# A nanobody against a Frankiaceae THIF-type protein

Our target is the THIF-type NAD/FAD binding fold domain-containing protein from Frankiaceae: MAAGDQLAGGRPATAARPGRYDRQLGIPGFGPAAQERLRRATVLVAGIGGVGGAAATYLAAAGVGRLVLVHPGPLEEPDLNRQTLMRPEWIGGSRVACAEQTLRAHHPGVEIVTFDRELAKLPELGQLVGEADVVVDARHNFPDRYRLNDLCVASRTPAVIAAMNATEGNVLVVEPGTPCLRCVFTEGDPSWEPLGFTVLGAVSGLAGCLAATEAIKIIARFGEPASGRLLQYDLWDMDFQSLRVRRDPACPTCAELTGAGAEEPT

Our starting nanobody, numbered sequentially along its chain, is: QVQLQESGGGLVQAGGSLRLSCTTSGFILSDWWLSWFRQAPGEEREFVGRIKPDDDEIRYADSVKGRFTISRDNAKNTFYLQMNSLKTEDTAVYYCAALDRKTSKRYWGQGTQVTVSS

Predicted structure:
Amino acid sequence: MAAGDQLAGGRPATAARPGRYDRQLGIPGFGPAAQERLRRATVLVAGIGGVGGAAATYLAAAGVGRLVLVHPGPLEEPDLNRQTLMRPEWIGGSRVACAEQTLRAHHPGVEIVTFDRELAKLPELGQLVGEADVVVDARHNFPDRYRLNDLCVASRTPAVIAAMNATEGNVLVVEPGTPCLRCVFTEGDPSWEPLGFTVLGAVSGLAGCLAATEAIKIIARFGEPASGRLLQYDLWDMDFQSLRVRRDPACPTCAELTGAGAEEPT
Amino acid sequence: QVQLQESGGGLVQAGGSLRLSCTTSGFILSDWWLSWFRQAPGEEREFVGRIKPDDDEIRYADSVKGRFTISRDNAKNTFYLQMNSLKTEDTAVYYCAALDRKTSKRYWGQGTQVTVSS
Repeated sequence: MAAGDQLAGGRPATAARPGRYDRQLGIPGFGPAAQERLRRATVLVAGIGGVGGAAATYLAAAGVGRLVLVHPGPLEEPDLNRQTLMRPEWIGGSRVACAEQTLRAHHPGVEIVTFDRELAKLPELGQLVGEADVVVDARHNFPDRYRLNDLCVASRTPAVIAAMNATEGNVLVVEPGTPCLRCVFTEGDPSWEPLGFTVLGAVSGLAGCLAATEAIKIIARFGEPASGRLLQYDLWDMDFQSLRVRRDPACPTCAELTGAGAEEPT
Repeated sequence: QVQLQESGGGLVQAGGSLRLSCTTSGFILSDWWLSWFRQAPGEEREFVGRIKPDDDEIRYADSVKGRFTISRDNAKNTFYLQMNSLKTEDTAVYYCAALDRKTSKRYWGQGTQVTVSS
């Protein structure tokens, strides 16, 4: 700015400095109330790999106040093609600890809690799911996904379930009353496994960004979450689909656990 | 030093009501996340419900929604679980919990037994 800055002509020098979130505050339906909902929110990110790492990155960048990260084990060289929160000098260190360090370096106001633990060996998981505003399921196997799904449905905690394999990705949003994972995949689906054998990092990154966006829409209450739809893409040929899915009336999870209608005793 | 203590548990017939209290000290009740959990014998601790700071968001587990109500009285440093239309499946030890968002440390009460007889 030239000498005399904003004060020539009598205007006060009271213009607000740009805030970190200014660019998102202007989104229709967002505004300061949506930003405050993000600040007060906790998101549980189950898995901090290529999908979950991308999700955690943009959740933190959007101003989600608290992230709970669950992932077992040490960083290894093959992780680095997609785990962009990690650095090569951290090989052998805890993945969640590495992710926490990177996220705090970029976003010092975010609260981060880490669990270096397999989901199957985390007795607090039900408590974490019940307290979370949204769960991002970025796991790579159906047993973990089913356990998260069942806990989220029971706690009425929204879930965003993201999966990828090679060049394909899938996202399912589960909210109370919508089809859950078991409604869609009663016995699993081989195309969702094995994710750890072949992966292009950008494809997992897209799944993570979609998951972050869905979580933000739910928390901030803007736009329309993709509940009741299975989002599928294949970046080999740039095929994108949004498939309507329906609740299974015989679903072992959500048909039996709904409290309002099912809890009316005769 | 943070302390939580449940009271109000006991034996009640199915269809009845019970109110649990969690008396707290050592923190500002309105600043922390407050939750109720329960645990039946041989089962994992189950989420029942939670109230966020500022009372703007309460969530209940599906199994209790519409029957249980969480509230708090900041002046008495106490928060409550009102349980109506009780079922035998509600039989458990009930725990209150408080979460300090700044440190992410969670504190638990000792638990109070609720037994619902048919």

Every structure and every effect on binding described here is predicted by computation, and none is measured.

## CDR2 and the loops around it

Trial 1 is W33L+R59M, and computed binding goes down sharply. In the starting binder, W33 of CDR1 rests against the target's T42 and E131. R59 of CDR2 hydrogen-bonds to the target backbone at G130 and A132 and lies along R156 and T157. Methionine cannot donate those bonds, which may be the trouble, but the variant has no reliable placement to inspect.

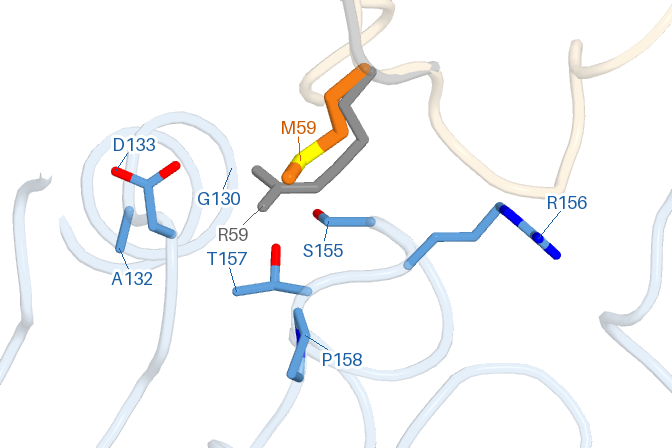
R59M overlaid on the earlier pose near target G130, A132, R156 and T157, with the old side chain gray, the new one orange and target residues blue. In every panel, a dashed line is a polar contact in that particular model; some don't hold up in repeat predictions, and the text doesn't count them.

Trial 2, S35R+R106K, also sends computed binding far down. The binder's S35 only grazes target E131, while its R106 forms a salt bridge there. Lysine keeps that charge, so we might suspect crowding by the big arginine at 35, though the new arrangement is too uncertain to confirm it.

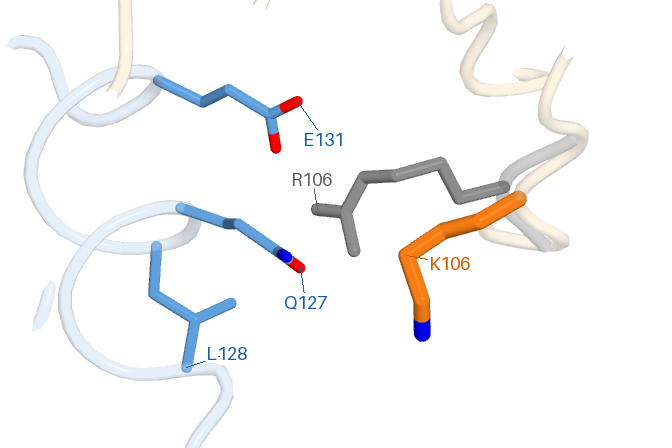
R106K overlaid on the earlier pose, beside target Q127, L128 and E131.

In trial 3 we have R50A+R59T+S104V, and computed binding goes down steeply. These changes remove the groups behind R50's salt bridge to target D133, R59's backbone bonds and S104's hydrogen bond to target R66. No dependable complex emerges, and we cannot apportion the blame.

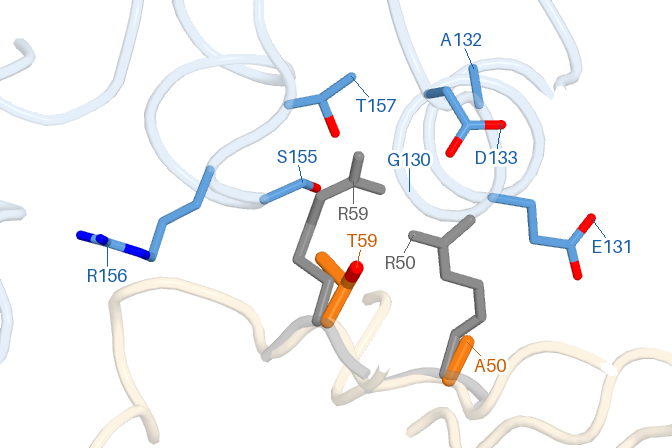
R59T and R50A on the earlier pose, near target G130, D133 and R156.

With trial 4, D54E+R106K, computed binding goes up, and this becomes the running best. Binder position 54 still leans on target R40 but loses its salt bridge. K106 keeps the bridge to target E131 and also packs against it, while the binder's W33 stops doing so. The lysine may fit more snugly here, but these mixed contacts don't settle the cause.

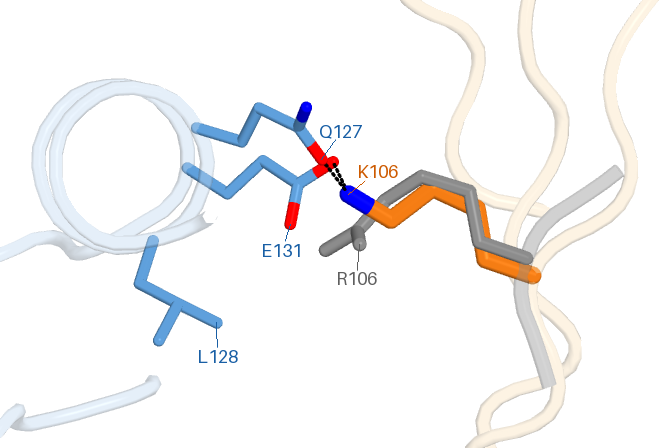
R106K beside target Q127, L128 and E131.

## CDR3 and the target's strands

Trial 5 adds K52V+R59N+S104Y to that design, and computed binding goes a long way down. In the running best, K52 bonds to the target's R40 backbone and pairs with D133, R59 bonds to target G130, A132, S155 and T157, and S104 bonds to R66 on a target strand. Valine has no charge, asparagine has less reach and tyrosine needs more room. Any of these could explain why the variant finds no convincing position.

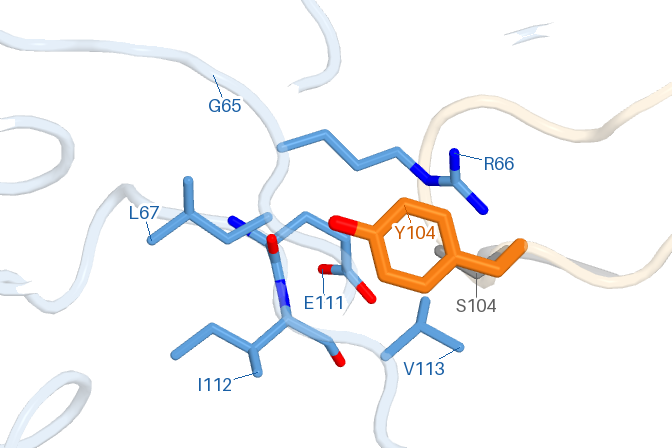
S104Y on the earlier pose, near target R66, E111 and V113.

Next is trial 6, R59Q+L99R+S104Y. Again computed binding goes down heavily, and the new contacts can't be trusted. Besides shortening residue 59 and enlarging 104, this puts a positive charge where the binder's L99 lay against target R66, so repulsion may contribute.

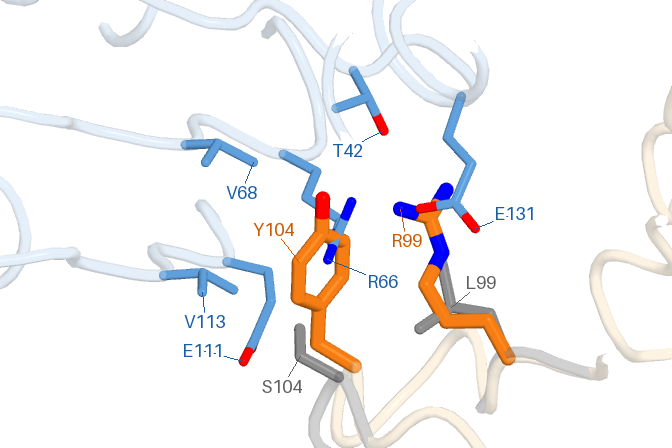
S104Y and L99R on the earlier pose, near target R66, E111 and E131.

Trial 7 brings L29V+T103R+K105E. Computed binding goes up, so we carry all three forward. Before and after, binder positions 29 and 105 have no lasting contact with the target, and 103 only brushes its E111. The binder's W33 even loses its contact with target T42. The contacts don't explain this gain.

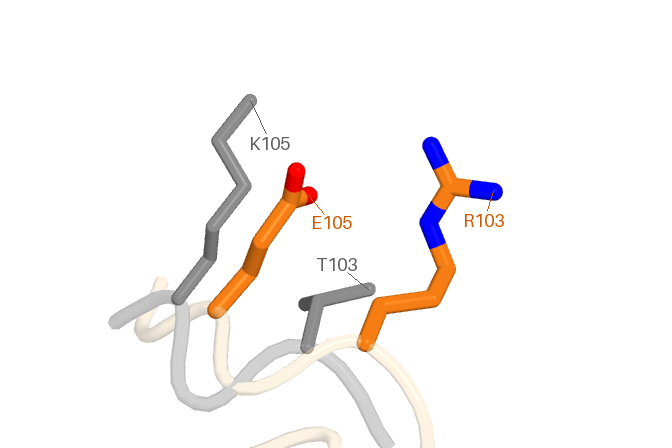
T103R and K105E, with no target residue near enough to draw.

For trial 8, R101L+K106R, computed binding goes down sharply. Binder position 106 bridges to target E131 with either side chain. At 101, the arginine skims target R39, R40 and E111, and the leucine skims T42, R66 and E111. The clearer losses are elsewhere: target R40 loses its packing with binder W33 and its hydrogen bond to the backbone of binder P53. Perhaps R101 helps position the neighboring loops.

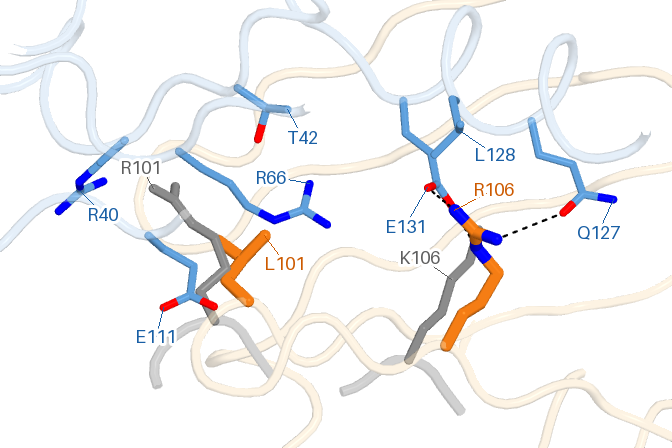
R101L and K106R among target R40, T42, R66, E111 and E131.

Trial 9, S35Q+L99D, takes computed binding down. The binder's Q35 makes no stable contact where serine grazed target E131. D99 trades leucine's packing against target R66 for a salt bridge, but also sits near the negative E131. That repulsion, with the cost of stripping water from a carboxylate, may outweigh the new pair.

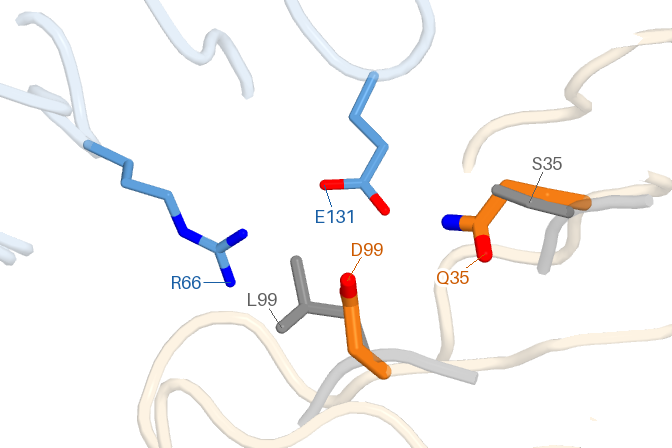
L99D and S35Q with target R66 and E131.

## Around the target's E131 and D133

Now trial 10, K52Y+E57Q+L99Y: computed binding goes far down, leaving no credible bound arrangement. Neutralizing the binder's E57 should ease its repulsion from target D133, but it forfeits a salt bridge to target R221. Meanwhile K52Y removes a partner of D133, and L99Y puts a larger ring by target R66. Lost charge pairs and added bulk are both plausible causes.

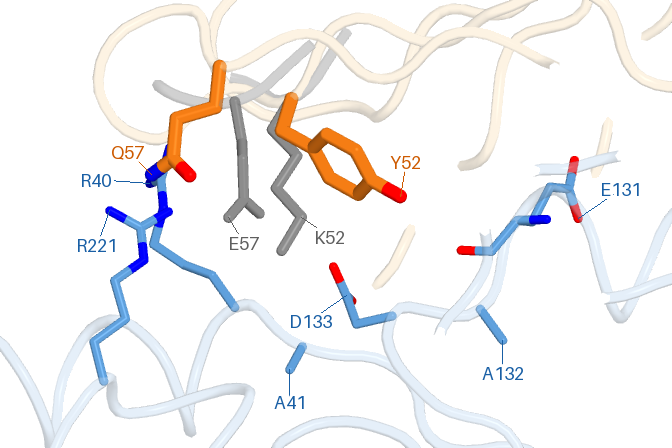
K52Y and E57Q on the earlier pose, near target R40, D133 and R221.

Trial 11 is W33L+K106R. Computed binding goes up strongly, giving us a new running best. Where the binder's W33 lay against target R40, L33 lies against E131. R106 keeps the salt bridge to E131, despite being near the target's positive R66. Elsewhere, binder E54 and K65 gain packing with target R40 and E264, respectively, while binder R50 and P53 lose hydrogen bonds.

The smaller leucine may let the interface settle differently, though neither change is isolated. Notice that each appeared earlier in a large loss, with another partner and in another background. A combination's result is no verdict on its parts.

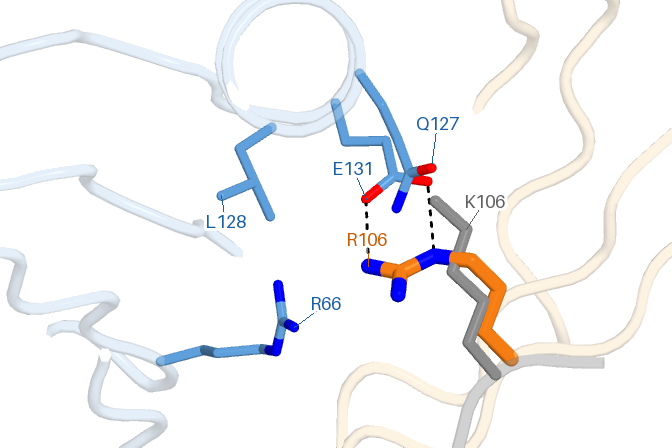
K106R beside target R66, Q127, L128 and E131.

In trial 12, R50Q+K102V, computed binding goes down. The binder's R50 had a salt bridge to target D133, and glutamine instead bonds to the G130 backbone. Binder position 102 hardly meets target E111 either way. The lost charge pair is the likelier cause, even though binder E54 gains one with target R40.

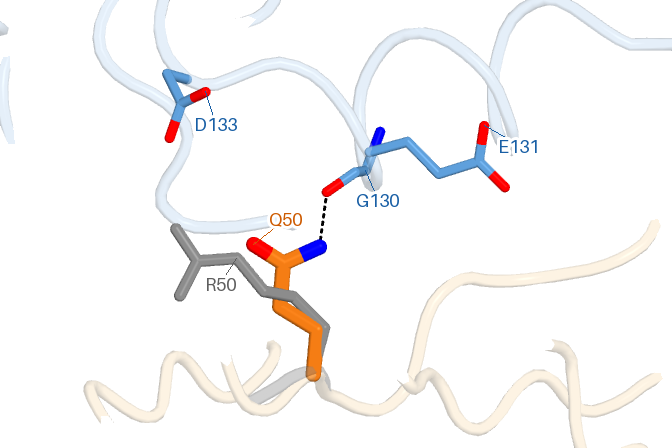
R50Q near target G130, E131 and D133.

Trial 13, R50N+S104G, brings computed binding down too. Asparagine makes the same trade of target D133 for G130, and binder E54 again pairs with target R40. Glycine gives up serine's hydrogen bonds to target R66 and E111, and binder R59 stops packing against target T157. Together, these two trials suggest that a neutral amide is a poor substitute for R50.

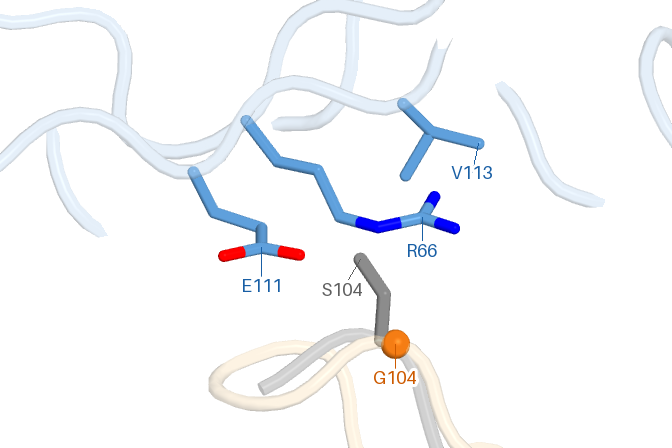
S104G near target R66, E111 and V113.

With L33Y+R106N in trial 14, computed binding goes down steeply. Both binder positions had met target E131, one by packing and one by charge. Asparagine cannot form the salt bridge, and tyrosine restores aromatic bulk at 33. Either may matter, but the variant cannot be placed with confidence.

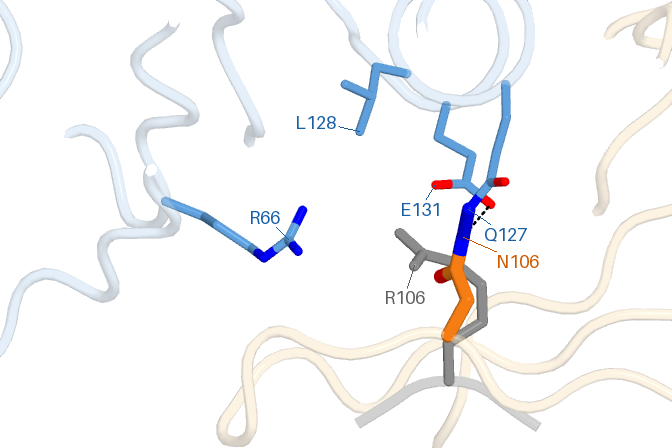
R106N on the earlier pose, beside target R66, Q127, L128 and E131.

Trial 15 is D55L+R59N, and computed binding goes down by a wide margin. Leucine cannot keep the binder's D55 salt bridge to target R221, and asparagine is probably too short to span from target G130 to T157 as R59 does. With no trustworthy structure for the variant, that remains an inference.

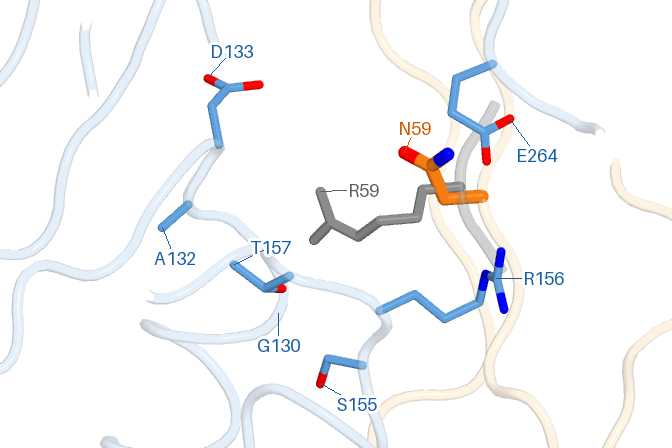
R59N on the earlier pose, near target G130, A132, S155, R156 and T157.

## What this surface asks of a binder

The best design overall comes from trial 11. It carries L29V+W33L+D54E+T103R+K105E, with position 106 back to arginine, and its computed binding is far above the start's, with a confidently predicted interface.

Here is its sequence: QVQLQESGGGLVQAGGSLRLSCTTSGFIVSDWLLSWFRQAPGEEREFVGRIKPEDDEIRYADSVKGRFTISRDNAKNTFYLQMNSLKTEDTAVYYCAALDRKRSERYWGQGTQVTVSS

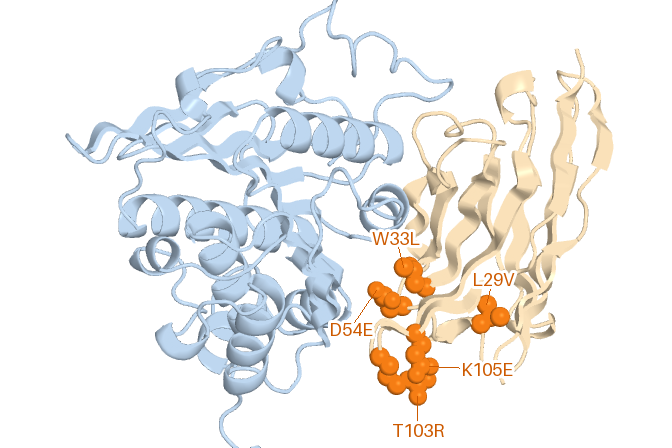
The whole final complex, with the target pale blue, the binder pale orange and side chains that differ from the start as orange spheres.

So what do the predictions favor? First, an arginine at binder position 59, long enough to bond to the target backbone at G130, A132 and S155. Every design replacing it fares far worse, although it is never changed alone. Next, they favor matched charges: binder R50 and K52 at target D133, binder D55 and E57 at target R221, and arginine or lysine at 106 facing target E131.

The best model also has moderate-sized leucines at 33 and 99, against target E131 and R66, and a small hydrogen-bonding serine at 104. The framework contacts are untested here: binder F37, F47 and W108 rest on target helices, and binder E44 and D62 pair with target R147 and R156.

The predictions disfavor combinations that neutralize the matched charges in the binder's loops, enlarge 35, add charge at 99, put leucine at 101, or bring tyrosine into 33, 52, 99 or 104. On this target, acids and bases sit close together, so judge each new charge by all of its neighbors.